# A nanobody interface on the GTP-binding protein EngB

A tryptophan in the C-terminal helix marked the site examined here, a surface of helices, loops and a short stretch of strand on the probable GTP-binding protein EngB from unclassified Gammaproteobacteria. The binder was a nanobody of 120 residues. All structures were modelled, and every binding outcome was a prediction drawn from them rather than a measurement.

Target sequence: MPFSQNSDFMLSAKNIKQFPNDSGIEIAFVGRSNSGKSSAINAILNRRKLAKTSKMPGRTQLVNFFSVRDIDHRIVDLPGYGYAKVSNEIKSDWERMVESYLHSRTSLAGLFITVDSRRGLNDLDKMMLSWTESSSMPTIVLLTKADKISKNLYRQLKSTVDISLPVLSSSLLFSSISGEGVLEAQTQLSNWFSINL

Starting nanobody: QVQLQESGGGSVQAGGSLRLSCVASGSDIRIALADWYRQAPGKQRELVAGIRFGDSTNYGDFVKGRFTISRDNAKNTVYLQMDSLKPEDTAVYYCAALIRQRGAPGAAYWGHGTQVTVSS

In silico complex, binder last:
Amino acid sequence: MPFSQNSDFMLSAKNIKQFPNDSGIEIAFVGRSNSGKSSAINAILNRRKLAKTSKMPGRTQLVNFFSVRDIDHRIVDLPGYGYAKVSNEIKSDWERMVESYLHSRTSLAGLFITVDSRRGLNDLDKMMLSWTESSSMPTIVLLTKADKISKNLYRQLKSTVDISLPVLSSSLLFSSISGEGVLEAQTQLSNWFSINL
Amino acid sequence: QVQLQESGGGSVQAGGSLRLSCVASGSDIRIALADWYRQAPGKQRELVAGIRFGDSTNYGDFVKGRFTISRDNAKNTVYLQMDSLKPEDTAVYYCAALIRQRGAPGAAYWGHGTQVTVSS
């Protein structure tokens, strides 16, 4: 509840020079386009349209920053990977930008990875998970869109994903529509923020 | 059972030094990031120093180069070297950390604090 009434958009950045001051604590969201990332941010922050799903800038990859309680507690919406097949060069550009964010932000303290449960982990999801294991970054995978499949199939997909996860990673069944997993994700977010007063 | 335990506090004369330690204990754990905070009687808790992944550090303005945060990942330990201590540094010092554990996304933990007293 504490973050929902004080969450606001701060800025969009196309490069490191445009990032806000690196004080306090940031929690980032990453995932493929259409993985439900914007909906997850909105559900966790108890807002309807704070994070937007509607725009796909051309080749520009924007990093969106939101304040949660104040300017020192932030959510970061990392750019999604497009749904269409992309060249290795375009994929490498996305990797370089995301890697640049992850290594440049000293305030980064945790990561939500959104994965459409019907699709499972893709190569970029696996790359992110490998990075979080090697860097010890606190991480949880949100298995989104639980409302689109039967409960038995959804749990089978979770089991398949969990087998593929690194030892220190975990997943959470999540639906912004039904509310499954929202409270657990909010609790985790609040816990991560509690290290910074 | 993940726990943080501070040690190394005590009494020292102004101008002296202390080294605080914060040990994280538990099975299959890793410290992702850690902070030292302090609280003097009647005052709000304030950040002293923080260390993030990649060993990036930050300090409260009052530190003015006198304190150094560091860590030893093999020992799951975070240190605060405190030099040129002043009576104004008298406080309870707390360790806080985000700690990853097997099968969990990582969580924040706080130690119970260690008293530092600096006499003039």

Residues are numbered sequentially along each chain, without an antibody numbering scheme. Each variant was made from the best nanobody so far, termed the baseline.

## The CDR3 loop

The substitution A107T replaced a CDR3 alanine that grazed target Asn191 and Trp192. Once it was made, the nanobody was predicted to grip more loosely than the baseline. Thr107 only brushed Asn191, and binder Pro105 lost its backbone hydrogen bond to target Thr139. The β-branched side chain may have distorted the loop while offering nothing in return.

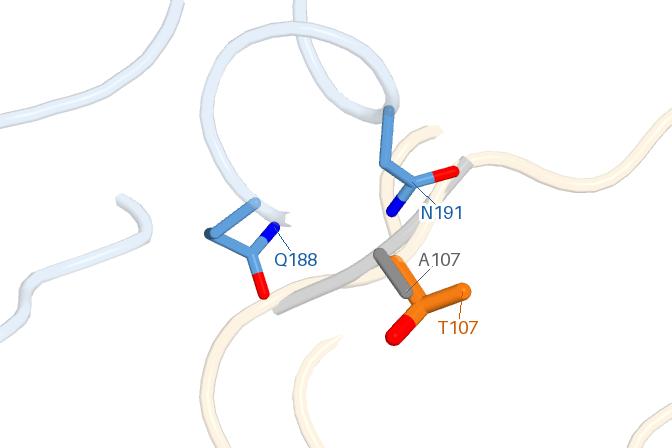
A107T beside target Gln188 and Asn191, with the old side chain gray, the new one orange and target residues blue. Throughout, dashed lines are the polar contacts of just the one model drawn; the description keeps to bonds found in a majority of the models.

A104S added a hydroxyl to a CDR3 residue in marginal contact with target Leu168 and Ser170. Modelling suggested essentially unchanged binding, and the baseline was kept. Ser104 made the same faint contacts, consistent with a position that had room for either small residue.

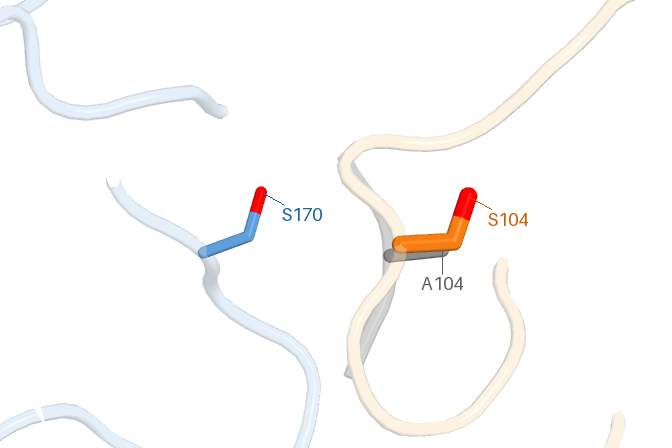
A104S beside target Ser170.

G103P replaced a CDR3 glycine whose backbone was hydrogen-bonded to that of target Val167. The predicted result was a large loss in affinity. No reliable pose emerged. Proline lacks an amide hydrogen and restricts the backbone, and either property could have prevented pairing with the target loop.

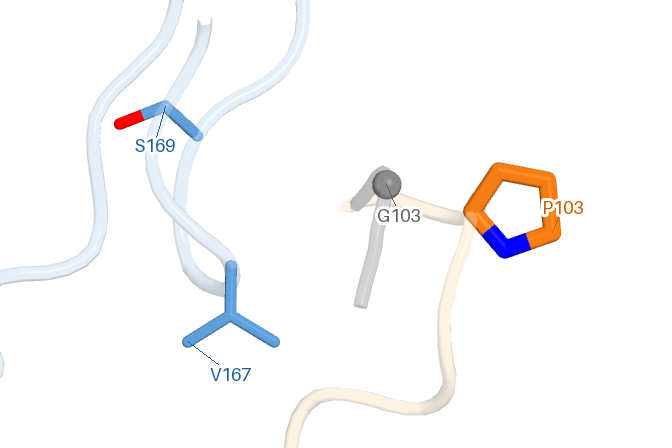
G103P with target Val167 and Ser169.

## The CDR2 and CDR1 contacts

The next variant combined F53Y and S56R in CDR2 with A104S. Binder Phe53 had rested against target Trp131 and Met137, and binder Ser56 against target Thr106. The calculations indicated that the combination strongly favored complex formation, and it became the baseline. Tyr53 lay against target His103, Trp131 and Ser135, while Arg56 contacted His103 and hydrogen-bonded to its backbone. Because A104S alone had been neutral, the gain probably came from the CDR2 pair, whose reach and polarity may have suited this partly polar patch.

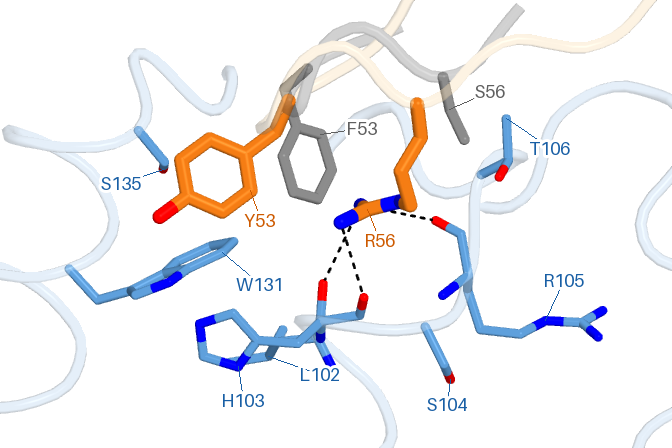
F53Y and S56R among target residues including His103, Thr106, Trp131 and Ser135.

Y53F and R56I then altered both of these partners of target His103. Binding was predicted to deteriorate sharply. Phe53 shifted to the target stretch from Ser135 to Pro138, Ile56 made no hydrogen bond, and CDR3 lost backbone bonds to target Thr139 and Trp192. This supported a role for polar groups in CDR2 without separating the two positions.

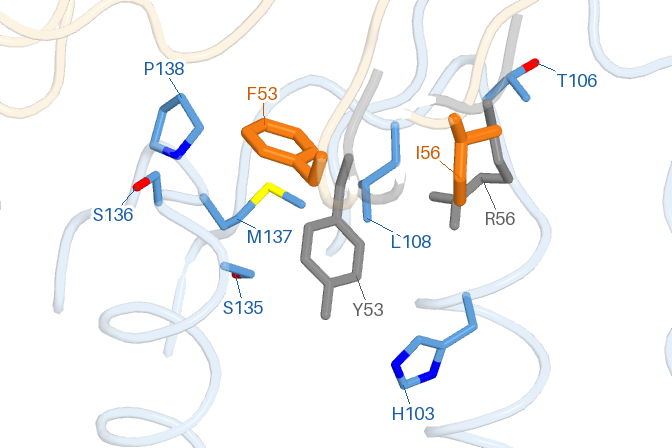
Y53F and R56I with target residues including His103, Thr106 and Ser135 to Pro138.

L33I exchanged a CDR1 leucine, lodged against target Ala109 and Ile195, for its isomer. With this change the nanobody was expected to grip more tightly, and the variant became the baseline. Ile33 kept both partners, while binder Tyr53 moved from target Trp131 and Ser135 to Leu108 and Ala109, bonding to the latter's backbone. The altered branching may have let the neighbouring loops settle more favorably.

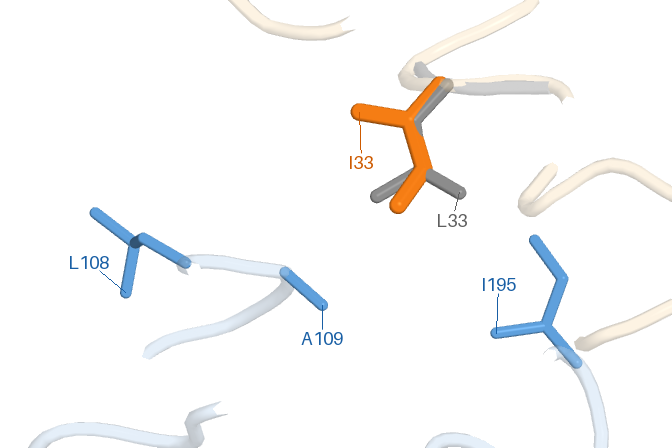
L33I with target Leu108, Ala109 and Ile195.

## CDR3 together with its neighbouring loops

G103A and A107E changed the glycine paired with target Val167 and the alanine near target Asn191 and Trp192. Modelling suggested better binding, and both were carried into the baseline. Ala103 preserved the backbone bond, Glu107 gained a hydrogen bond to Asn191, and binder Tyr53 returned to target Trp131 and Ser135. Glutamate plausibly supplied the reach that threonine had lacked, although neither substitution was tested alone.

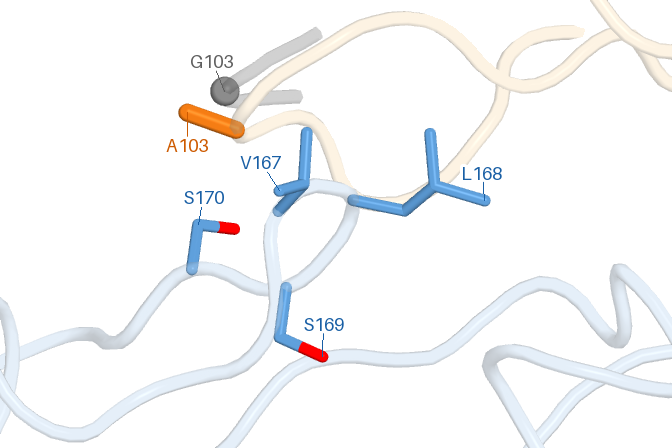
G103A alongside target Val167 to Ser170.

R56K, L98M and E107Q were introduced together. Arg56 and Glu107 had bonded to target His103 and Asn191, respectively, and Leu98 of CDR3 had nestled among target Ala109, Pro138, Trp192 and Ile195. The prediction pointed to a large loss in affinity, and the complex could not be modelled with confidence. Though conservative, these changes altered hydrogen-bonding groups and hydrophobic shape at once, and any could have been responsible.

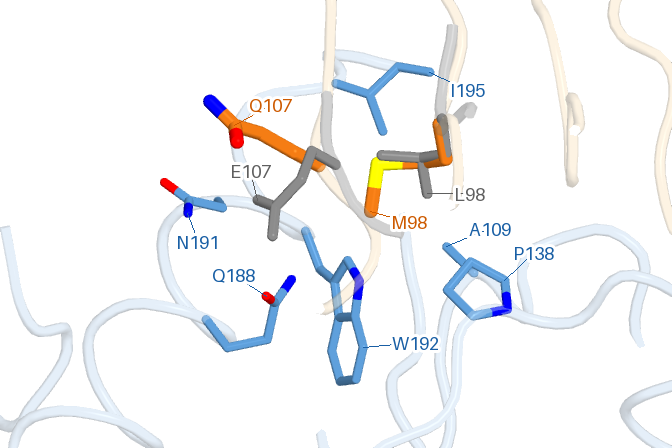
L98M and E107Q with target residues including Pro138, Asn191, Trp192 and Ile195.

Another variant carried R52P, A96F and A108T. Arg52 of CDR2 had bonded to the backbone of target Thr106; in CDR3, Ala96 had touched target Ile195 and the Ala108 backbone had bonded to target Asn191. The calculations indicated that this set strongly disfavored complex formation. Without a dependable pose, strain from proline and crowding by the larger side chains remained conjectures.

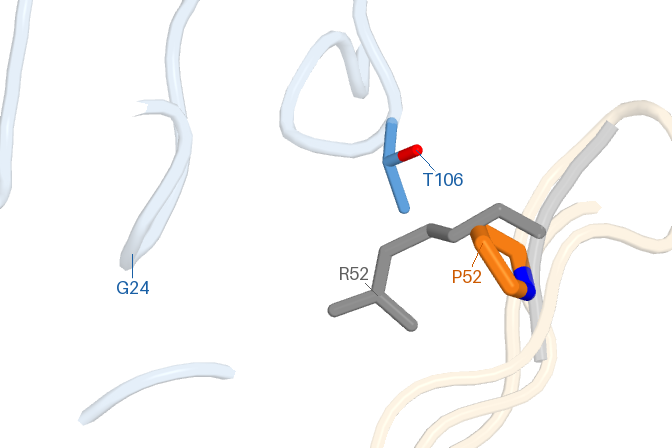
R52P near target Gly24 and Thr106, with the variant laid onto the baseline pose.

I33F and P105H affected the CDR1 contact with target Ala109 and Ile195, and a CDR3 proline that paired with the backbone of target Thr139 while touching Ile140 and Gln188. Predicted binding deteriorated severely, and no convincing arrangement was found. Either aromatic ring may have been too bulky, or the loop may have needed proline's rigidity.

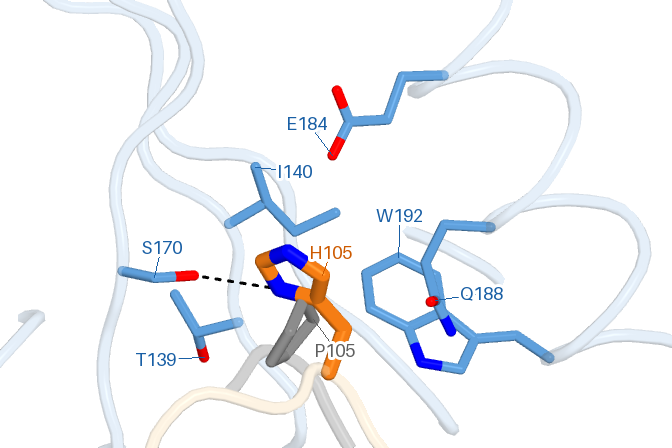
P105H with target residues including Thr139, Ile140, Gln188 and Trp192.

S104T and G106M replaced CDR3 residues that bonded through their backbones, Ser104 by now to target Leu168 and Gly106 to target Gln188 and Trp192. Once both were made, the computed grip was far looser. Thr104 had no stable contact, whereas Met106 pressed against target Pro138, Gln188 and Trp192, and one of its backbone bonds switched from Trp192 to Asn191. Added bulk seemed to have displaced the loop.

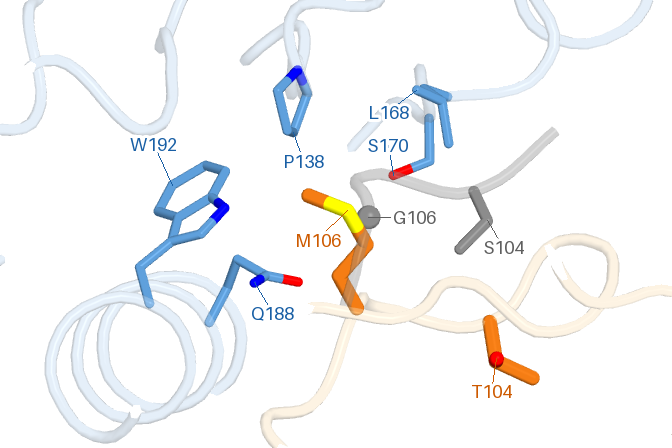
G106M and S104T with target Pro138, Leu168, Ser170, Gln188 and Trp192.

R52I, Y53W and A103T changed the arginine bonded to target Thr106, the tyrosine against target His103, Trp131 and Ser135, and the alanine paired with target Val167. Modelling suggested much poorer binding and gave no trustworthy pose. A lost hydrogen bond, an oversized ring and branching beside a paired backbone were all possible causes.

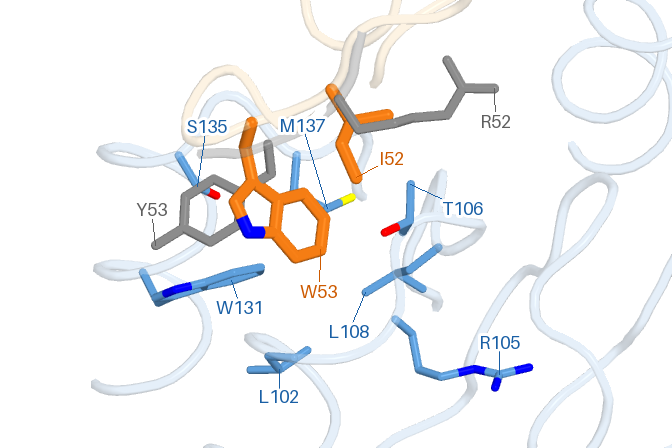
Y53W and R52I near target residues including Thr106, Trp131 and Ser135, with the variant laid onto the baseline pose.

A32S and D35Y in CDR1 were combined with R100S in CDR3. Ala32 had touched target Ser136 and Pro138, and Asp35 had skimmed target Ile195. Arg100 had lain along target Ser136 to Pro138 and Leu168, bonding to the Met137 and Leu168 backbones. The likely outcome, as computed, was a loss in affinity. Tyr35 gained a hydrogen bond to target Asn196, but Ser32 kept only Pro138 and Ser100 only an unbonded contact with Leu168. Losing the arginine's network may have outweighed the new bond.

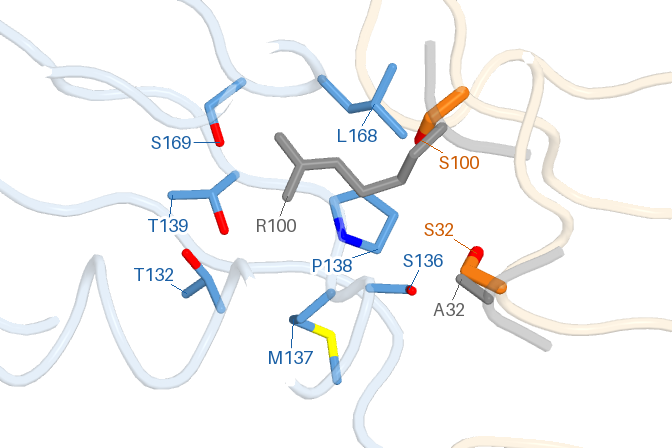
R100S and A32S with target residues including Ser136, Met137, Pro138 and Leu168.

## Around target Pro138 and the C-terminal helix

G106L replaced only the glycine bonded to target Gln188 and Trp192. In the calculations, it strongly disfavored complex formation. Leu106 contacted target Pro138 and Trp192 but, like methionine, traded the backbone bond with Trp192 for one with Asn191. Binder Arg52 also lost hold of target Thr106, suggesting that making room for a side chain had shifted the nanobody.

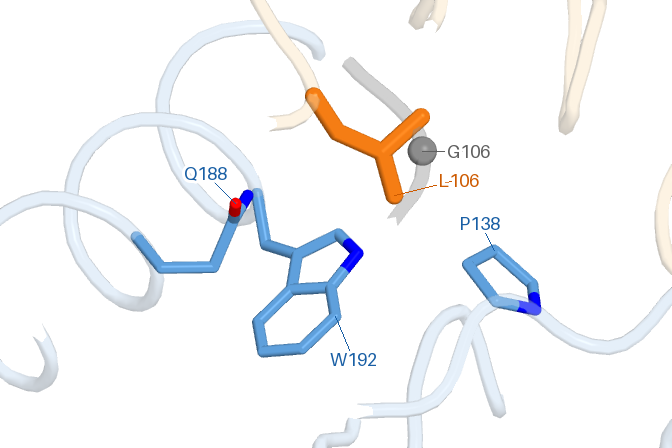
G106L with target Pro138, Gln188 and Trp192.

R56V, S104R and G106K altered the CDR2 residue bonded to target His103 and the CDR3 residues bonded to target Leu168, Gln188 and Trp192. Binding was predicted to deteriorate greatly, and the nanobody could not be placed reliably. Valine could not reproduce arginine's side-chain bonding, and two long cationic residues may have crowded CDR3.

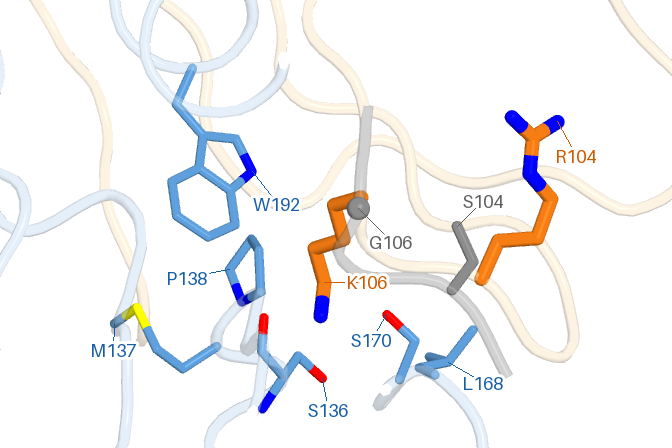
G106K and S104R with target residues including Pro138, Leu168, Ser170 and Trp192.

G106A added just a methyl group to the glycine facing target Gln188 and Trp192. The nanobody was then predicted to grip far more loosely. Ala106 retained both backbone bonds and touched target Pro138, yet binder Ala32, Tyr53 and Ala96 each lost a contact. With leucine also unfavorable, the position appeared to need glycine's minimal size or backbone freedom.

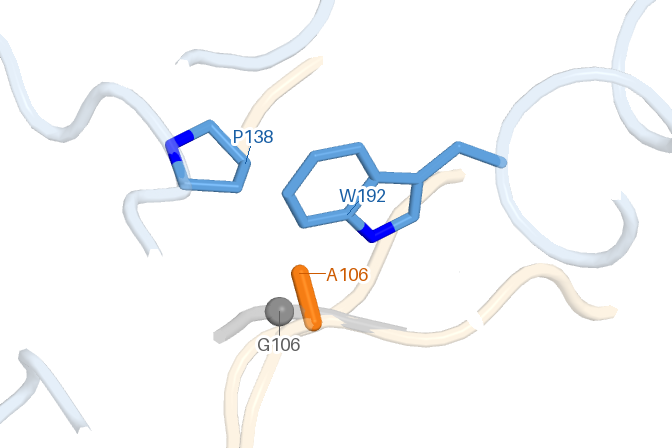
G106A with target Pro138 and Trp192.

A32I enlarged the CDR1 alanine lying against target Ser136 and Pro138. Modelling suggested far poorer binding. Ile32 touched target Pro138 and Leu168, while binder Leu98 lost target Ala109 and Pro138. The larger residue may have acted as a wedge, lifting the leucine from its hydrophobic seat.

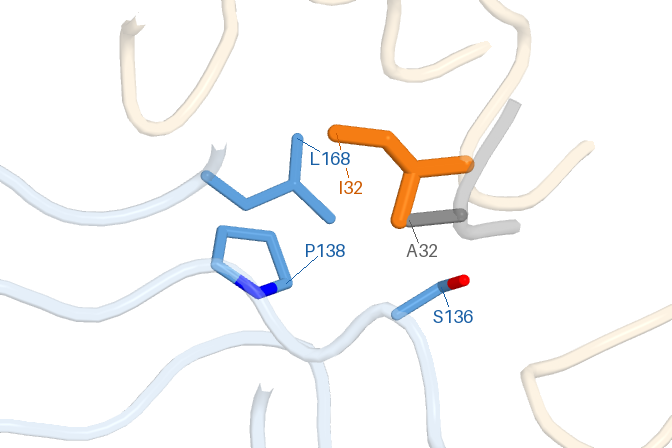
A32I with target Ser136, Pro138 and Leu168.

D35E lengthened the CDR1 aspartate at the fringe of target Ile195. The prediction was a large loss in affinity. Glu35 only grazed target Ile195 and Asn196, and binder Arg100 no longer lay against target Met137. These small changes did not explain the size of the effect.

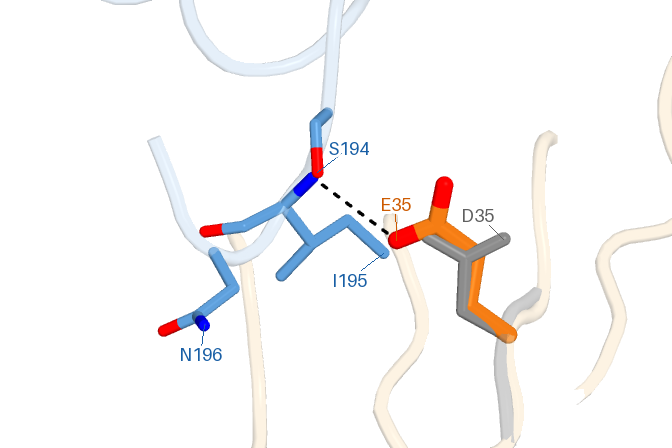
D35E near target Ser194, Ile195 and Asn196, with the baseline nanobody laid onto the variant's pose.

## The interface as a whole

The best design carried L33I, F53Y, S56R, G103A, A104S and A107E. It was predicted to bind far better than the starting nanobody, and its interface was modelled with confidence.

Final nanobody: QVQLQESGGGSVQAGGSLRLSCVASGSDIRIAIADWYRQAPGKQRELVAGIRYGDRTNYGDFVKGRFTISRDNAKNTVYLQMDSLKPEDTAVYYCAALIRQRASPGEAYWGHGTQVTVSS

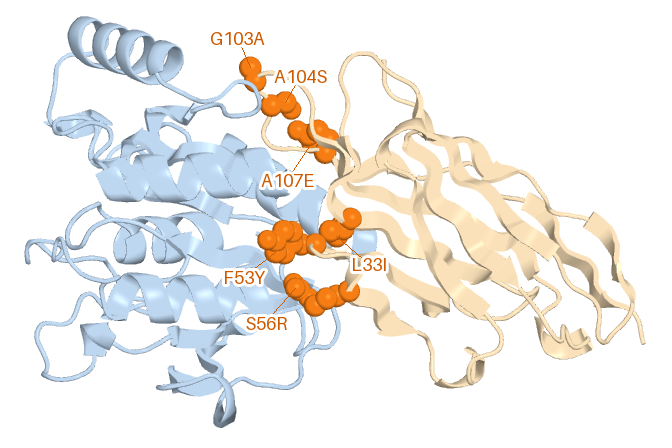
The final complex, with the target pale blue, the nanobody pale orange and side chains that differ from the start as orange spheres.

The predictions favored a CDR3 that bound largely through its backbone, with binder residues 103 to 106 bonding to target Val167, Leu168, Thr139, Gln188 and Trp192. This arrangement went with small residues at 103 and 104, proline at 105 and, most clearly, glycine at 106. On either side, the long polar side chains of binder Arg100 and Glu107 reached the target backbone and target Asn191, respectively.

Elsewhere, the favored design placed aliphatic Ile33, Ala96 and Leu98 around target Ile195, supported by framework Tyr37 and Trp110, which were never varied. In CDR2 it presented tyrosine at 53 and arginines at 52 and 56, the latter two bonding to the backbones of target Thr106 and His103. Several of these preferences rested on combined substitutions and were correspondingly less certain. Single substitutions showed most directly what the predictions disfavored in the binder: a side chain at 106, proline at 103, threonine at 107, a bulky isoleucine at 32 and a longer acid at 35.